# Tuning a nanobody against a bacterial acylphosphatase

Our target is a bacterial acylphosphatase, a small enzyme that hydrolyzes acyl phosphates. The site we are looking at combines one face of a helix with the strands beside it, and it offers a mix of hydrophobic, polar and charged side chains.

Here is the target sequence: MDLKVRKHIYFYGRVQGVGFRYYAVQKAGQLGLAGWVRNRYDGSVEMEVEGAETDIDQMILFLQNRTYIWIEDMRVKSMSLEGEYGFYEREDE

And here is the nanobody, or VHH, that we start from: EVQLVESGGGLVQAGGSLRLFCAASGFDAIYYTTAWLRQAPGKRREWVAMINQDGTTYYADSVKDRFTISRDNAKNTVSLQMNSLKPEDTAIYFCAASISIDDINNPKFRHWGQGTQVTVSS

Predicted structure:
């Protein structure tokens, strides 16, 4: 039985201009995760993602393994569920 | 706040065993490559064991077959089982972690513990 969680995540490193948002949308769709991803002006990528925690883990590990993505660190905060479906790119910060 | 805290160090006779623990807080260890490194007096710090996100392990030649690194995701800990200890294993042992490692032969880590002393007597 998979409990749903929602996480707000910042990714730091070589994460813009390297296909990060494309891969996030594709993988989230495969795993049935909801939320959004966007670039920030400081060069980081910001994401909210909702679903089974094990699926969120799988998406994060998938992104780490992309040839051109280099995640140096992350900030992760738990937040309340929103109950929406779909995962998409959001307008940049 | 990301924090790593080592424990389990101490004094042991040559041939003995010791188990080190690295407790992680402020992050989930599953997202990180975690390593044990050591620094003997007057020597440069060297890595001895690593475990990556998918559970793959790596060992320095000097400890291969004697040391075993493992991760317990439920307890958010990484441990190092050290068997057949030798006096040359005497060092301060550090736990360190990074999401990405650019050179497995000369890895750089973003987060570090304060270290735990292991002393192996003859």
């Amino acid at each position: 039985m998979d409990l749903k969680v929602r996480k707000h995540i910042y990714f730091y490193g070589r994460v813009q201009g390297v296909g990060f948002r494309y891969y996030a949308v594709q993988k989230a769709g495969q795993l049935g995760l909801a939320g959004w991803v966007r670039n920030r002006y400081d060069g980081s990528v910001e994401m909210e993602v909702e679903g089974a925690e094990t699926d969120i883990d799988q998406m994060i590990l998938f992104l780490q393994n992309r040839t051109y993505i280099w995640i140096e660190d992350m900030r992760v905060k738990s937040m309340s569920l929103e109950g929406e479906y779909g995962f998409y790119e959001r307008e940049d910060e | 706040e990301v924090q790593l805290v080592e424990s389990g160090g101490g004094l042991v006779q040559a041939g003995g065993s010791l188990r080190l623990f690295c407790a992680a807080s402020g992050f989930d260890a599953i997202y990180y490559t975690t390593a044990w490194l050591r620094q003997a007096p007057g020597k440069r710090r060297e890595w001895v064991a690593m475990i990556n996100q998918d559970g793959t392990t790596y060992y320095a030649d000097s400890v291969k077959d004697r040391f075993t690194i493992s991760r317990d995701n439920a307890k958010n800990t990484v441990s190092l089982q050290m068997n057949s200890l030798k006096p040359e294993d005497t060092a301060i042992y550090f736990c360190a972690a990074s999401i990405s490692i650019d050179d497995i032969n000369n890895p750089k880590f973003r987060h570090w513990g304060q270290g735990t002393q292991v002393t192996v007597s003859s």

Numbering runs sequentially along each chain, without an antibody scheme. Everything we will see is computed: the structures are predictions, and each outcome comes from a modelled interface rather than a measurement.

In the starting model, the binder's CDR1 and CDR2 loops meet the target helix between Glu53 and Gln64, while CDR3 and part of CDR1 lie along the target strand from Trp70 to Met74. We compare each mutant with the best design so far, which I will call the template.

## R110Y

We begin in CDR3 with R110Y, which is predicted to destabilize the complex. In the template, the binder's Arg110 rests against the target's Asp73 and forms a salt bridge with it. Tyrosine is also large, but it has no positive charge, so the missing ion pair is a likely cause. The mutant has no reliable pose in which to check that, and we keep arginine.

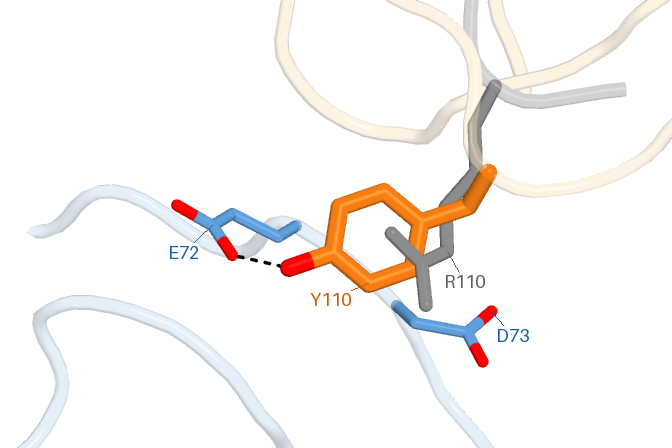
R110Y is shown with the old side chain in gray, the new one in orange, and target residues Glu72 and Asp73 in blue. Only one of the repeated predictions is pictured each time, with dashes for its possible hydrogen bonds; the text follows the consensus of the predictions, so the two can differ.

## Q53V

Over in CDR2, Q53V underperforms the template in silico. The binder's Gln53 lies against Leu61 on the target helix and hydrogen bonds to the target's Gln64. Valine might suit a leucine neighbor, but it is shorter and its side chain cannot hydrogen bond. With the mutant's placement uncertain, we can only infer that reach and polarity matter. Glutamine stays.

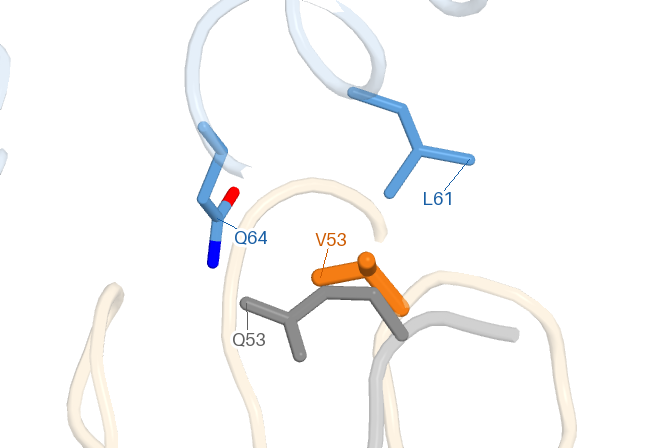
Here is Q53V beside target residues Leu61 and Gln64.

## Q53F

What about an aromatic ring at the same position? Q53F is predicted to destabilize the complex as well, and we set it aside. Phenylalanine has plenty of surface to offer the target's Leu61, but no amide for Gln64. Although this mutant cannot be placed with confidence, a small and a large hydrophobic residue have now both fallen short, which points toward the hydrogen bond.

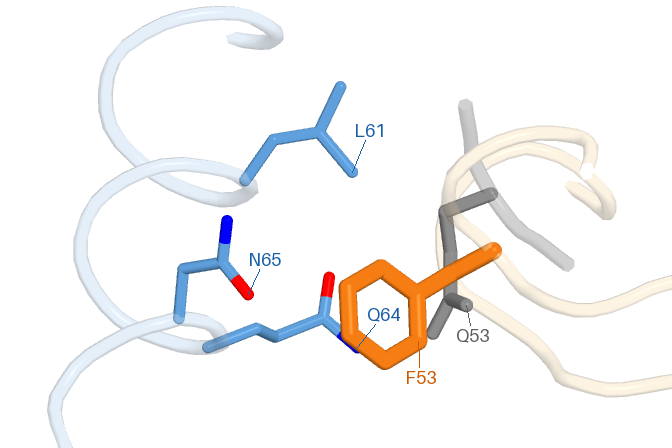
Q53F appears with target residues Leu61, Gln64 and Asn65.

## Y32K

In CDR1, Y32K underperforms in silico by a wide margin. The binder's Tyr32 hydrogen bonds to the target's Asp73, and you might expect lysine to pair well with that acid. Yet no dependable pose emerges. Perhaps the rigid ring positions its hydroxyl in a way lysine cannot copy, or perhaps another positive charge is unwelcome where the binder's Arg110 already engages the same aspartate. We retain tyrosine.

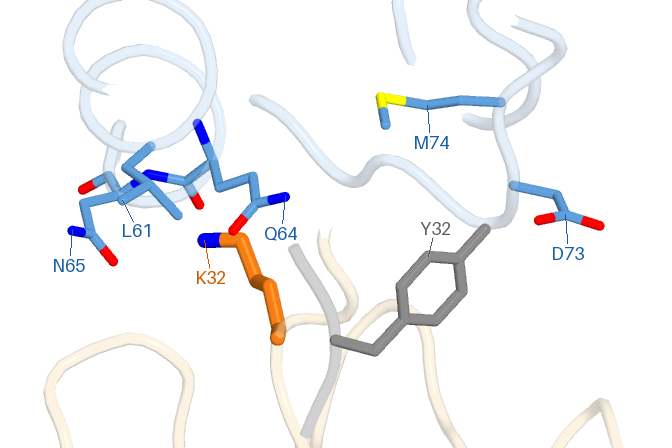
The Y32K mutant is laid onto the template's pose, with target residues Leu61, Gln64, Asn65, Asp73 and Met74.

## I30V

Staying in CDR1, we find that I30V performs about the same as the template in silico. The binder's Ile30 only grazes the target's Leu61, and valine, one carbon smaller, brushes the target's Asp57 and Leu61. Neither side chain appears to contribute much, so the template keeps isoleucine.

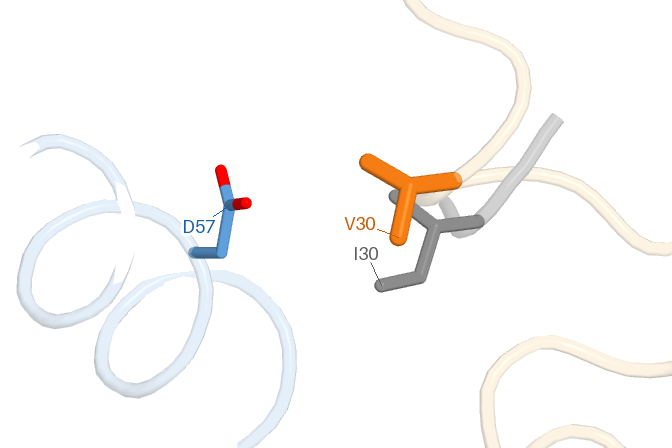
This view shows I30V near the target's Asp57.

## D102F

Back in CDR3, the mutation D102F is predicted to destabilize the complex. The binder's Asp102 sits against the target's Trp70. A phenyl ring could in principle stack on tryptophan, but stacking needs room and the proper angle, and we have no trustworthy pose to show either. The loop may prefer a small or acidic residue here, and aspartate remains.

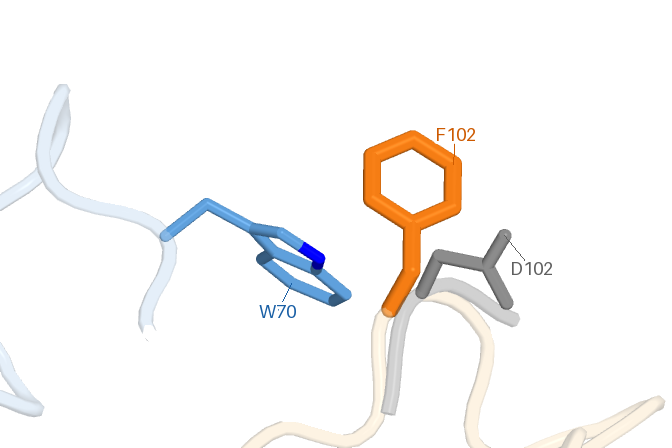
D102F is drawn next to the target's Trp70.

## D102R

Reversing the charge with D102R also gives a mutant that underperforms in silico. Arginine often lies favorably over an aromatic ring such as the target's Trp70, but here the binding arrangement becomes uncertain. Both replacements add bulk and remove a negative charge, and the original contact does not tell us which matters. The template is unchanged.

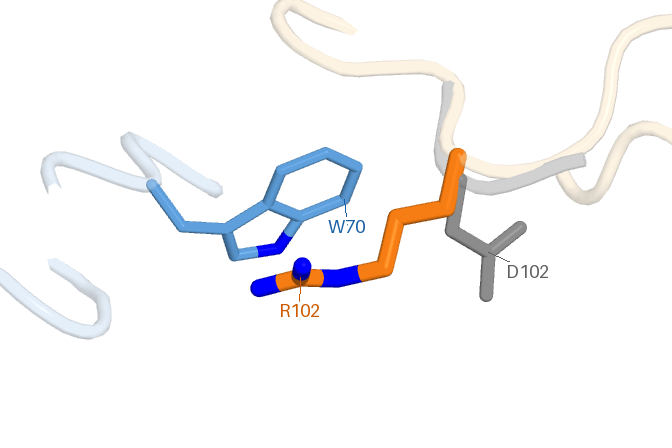
Here we see D102R with the target's Trp70.

## S100D

Nearby in CDR3, S100D is predicted to destabilize the complex severely. The binder's Ser100 tucks against the target's Trp70 and hydrogen bonds to the backbone of Ile71. A serine hydroxyl is compact and can donate a hydrogen bond, whereas aspartate is larger, cannot normally donate, and is costly to take out of water. That is a plausible explanation, though the mutant's pose is unresolved. We stay with serine.

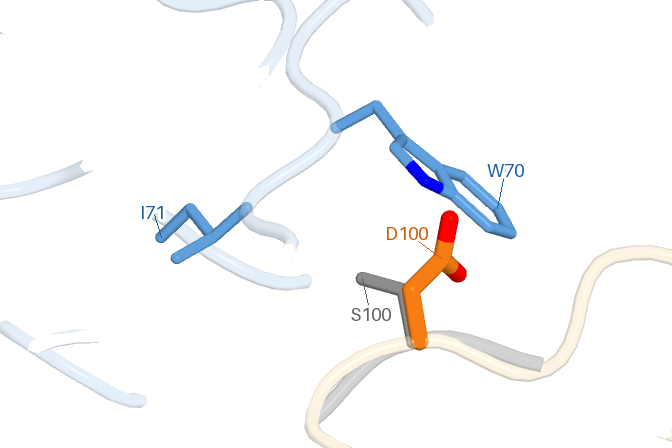
The S100D mutant is superimposed on the template's pose, beside target residues Trp70 and Ile71.

## I99L

One residue earlier, I99L underperforms the template in silico. The binder's Ile99 nestles between helix and strand, touching the target's Gln64, Ile71, Asp73 and Met74. Leucine has the same atoms and similar hydrophobicity but branches at a different carbon, and the mutant yields no convincing pose. The inference is that this spot is sensitive to shape, so isoleucine holds its place.

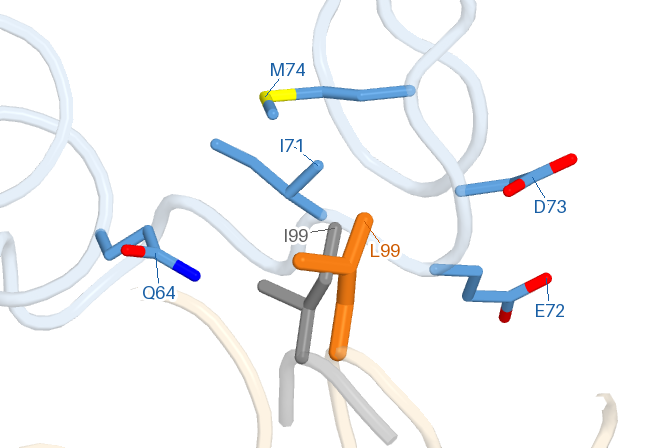
I99L is shown among target residues Gln64, Ile71, Glu72, Asp73 and Met74.

## D28E

In CDR1, D28E is predicted to stabilize the complex. The binder's Asp28 sits near the target's Glu53, an unfavorable meeting of negative charges. Glutamate is still close to that acid, but it also forms a salt bridge with the target's Lys7. The extra methylene probably lets the same charge reach a partner. We carry Glu28 forward in a new template.

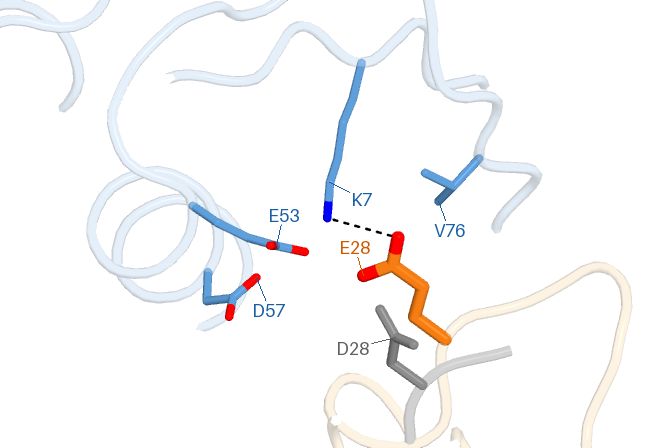
D28E appears with target residues Lys7, Glu53, Asp57 and Val76.

## Q53D

Against that template, the CDR2 mutation Q53D underperforms badly in silico. Aspartate is polar, but it is shorter than glutamine and lacks the amide, so it may be unable to maintain the contact with the target's Gln64. It would also bring a charge toward the target's hydrophobic Leu61. Those remain inferences, since the mutant has no well-defined pose, and we keep the binder's Gln53.

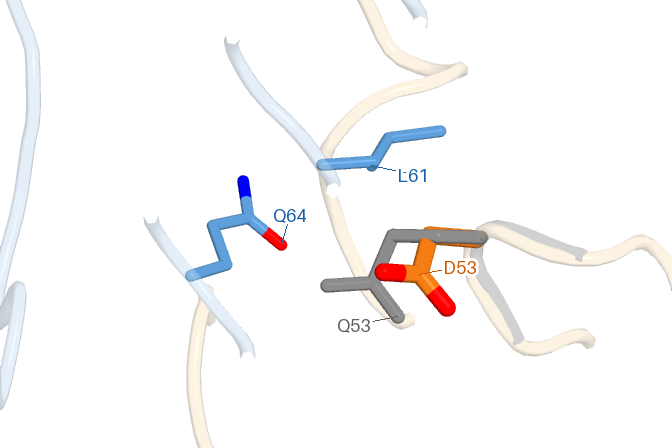
The Q53D mutant is overlaid on the template's pose, with target residues Leu61 and Gln64.

## R110G

With R110G, we remove a CDR3 side chain altogether, and this is predicted to destabilize the complex greatly. Glycine can supply neither arginine's salt bridge to the target's Asp73 nor its packing there, and it may loosen the loop. No reliable pose is available, but tyrosine and glycine together suggest a need for the positive charge. Arginine stays.

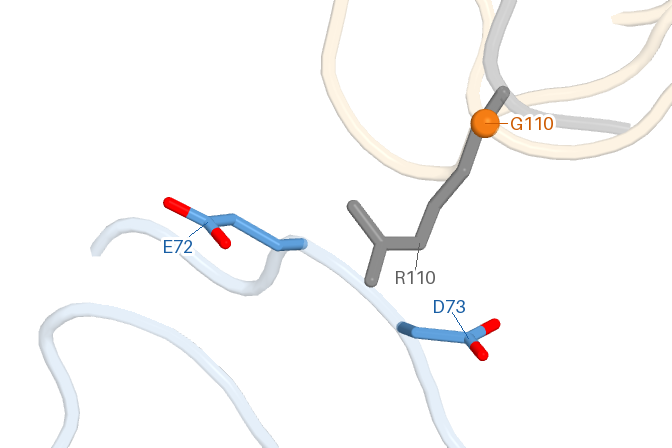
This close-up shows R110G by target residues Glu72 and Asp73.

## I99S

Also in CDR3, the I99S mutant markedly underperforms in silico and is dropped. Small, polar serine would probably leave a gap where isoleucine meets the target's Ile71 and Met74, although we cannot place the mutant with any certainty. Recall that leucine changes the shape alone. Serine gives up bulk and hydrophobicity too, which fits a heavy penalty.

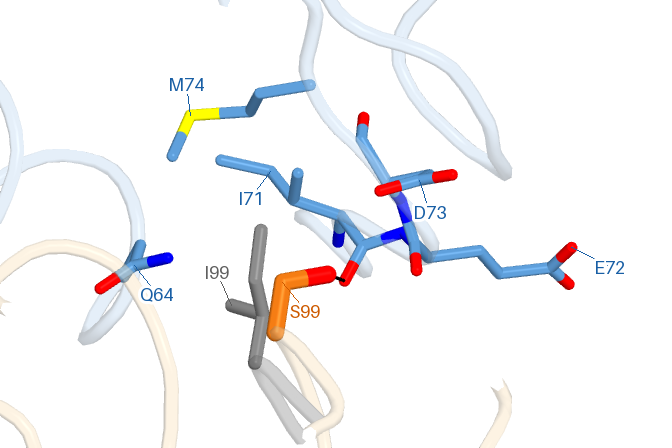
I99S is drawn with target residues Gln64, Ile71, Glu72, Asp73 and Met74.

## I30K

Now take I30K in CDR1, which outperforms the template in silico by a wide margin. In the current template, the binder's Ile30 leans on the target's Asp57, a hydrocarbon against an acid. Lysine preserves that packing and adds salt bridges to the target's Glu53 and Asp57. It also comes near the target's Lys7, but the attraction to the acidic helix seems to outweigh that repulsion.

Notice that valine makes little difference at this position, so a neutral result need not mean that a position has nothing to offer. Lys30 joins Glu28 in the template.

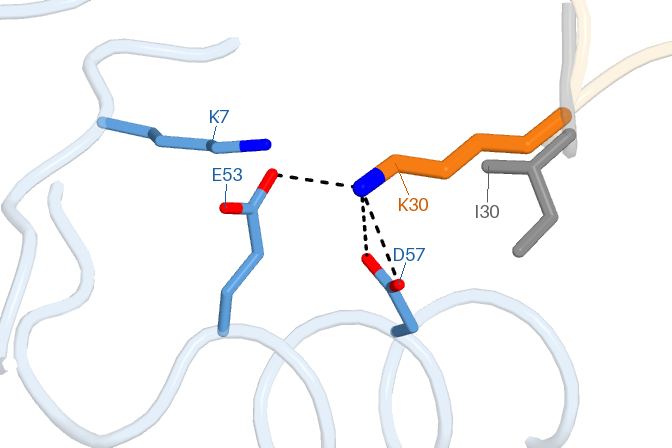
Here is I30K with target residues Lys7, Glu53 and Asp57.

## S98T

Near the base of CDR3, S98T is predicted to stabilize the complex. Neither serine nor threonine makes a persistent contact with the target, so the contacts do not explain the gain. The branched side chain might help organize the loop next to the binder's Ile99, but that is conjecture. Thr98 goes into the template.

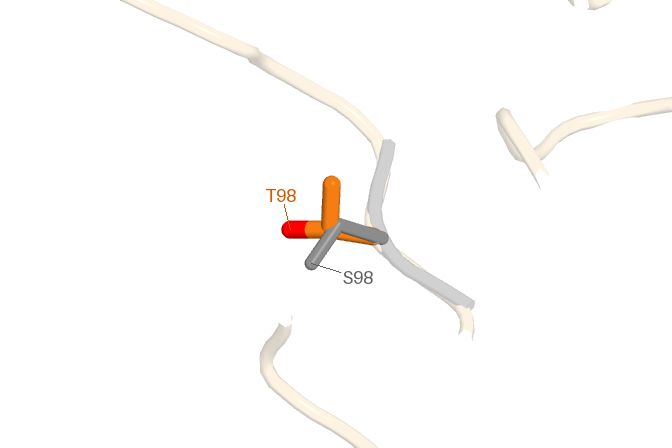
S98T is shown with no target residue close enough to draw.

## Y32K

On the updated template, we revisit Y32K, and it is again predicted to destabilize the complex severely. The binder's Tyr32 now hydrogen bonds to the backbone of the target's Met74 as well as to Asp73, while the lysine mutant still lacks a credible pose. Seeing this in two backgrounds suggests that the cause is local to this position. Tyrosine remains.

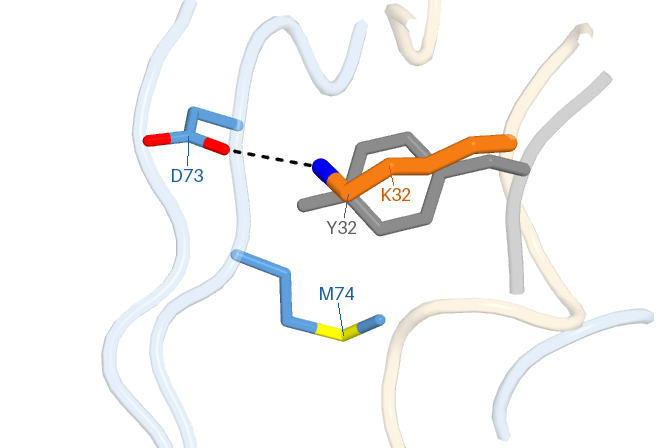
Y32K appears beside target residues Asp73 and Met74.

## D28E, I30K and S98T together

The best design of the series carries D28E, I30K and S98T. It far outperforms the starting nanobody in silico, and its interface is predicted with confidence.

Here is its sequence: EVQLVESGGGLVQAGGSLRLFCAASGFEAKYYTTAWLRQAPGKRREWVAMINQDGTTYYADSVKDRFTISRDNAKNTVSLQMNSLKPEDTAIYFCAATISIDDINNPKFRHWGQGTQVTVSS

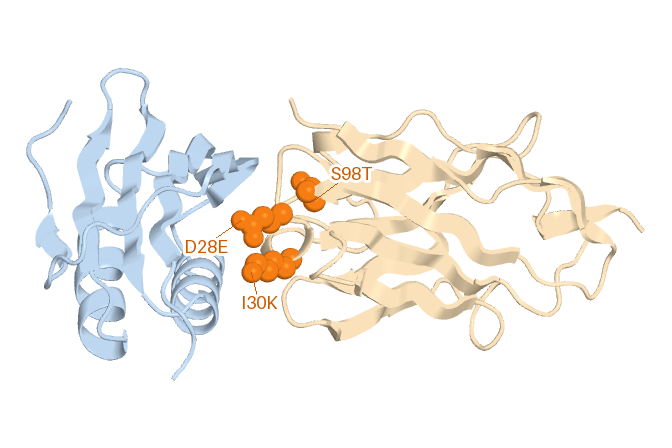
The whole final complex is shown with the target in pale blue, the binder in pale orange, and the side chains changed by D28E, I30K and S98T as orange spheres.

So what does this target want from a binder? In CDR1, the predictions favor charges that reach their partners: lysine at binder position 30 for the target's Glu53 and Asp57, and glutamate at binder position 28 for the target's Lys7. The binder's Tyr31 spans helix and strands, touching the target's Asp57, Ile60, Met74 and Val76, although no mutant tests it. In CDR2, they favor the neutral amide of Gln53 facing the target's Gln64.

Along the strand, they favor the binder's Ile99 for its hydrophobic shape, Ser100 for a small hydroxyl against the target backbone, and Asp102 beside the target's Trp70. The binder's Tyr32, Arg110 and His111 gather around the target's Asp73, with the arginine also pairing with Glu72. Just off the contact surface, threonine is preferred to serine at binder position 98.

As for what to avoid in the binder, the predictions argue most strongly against lysine at 32, aspartate at 53 or 100, serine at 99 and glycine at 110. They also disfavor hydrophobic residues at 53, bulky ones at 102, tyrosine at 110 and even leucine at 99. Overall, they favor preserving the close-fitting center of the interface and placing complementary charges at its edge.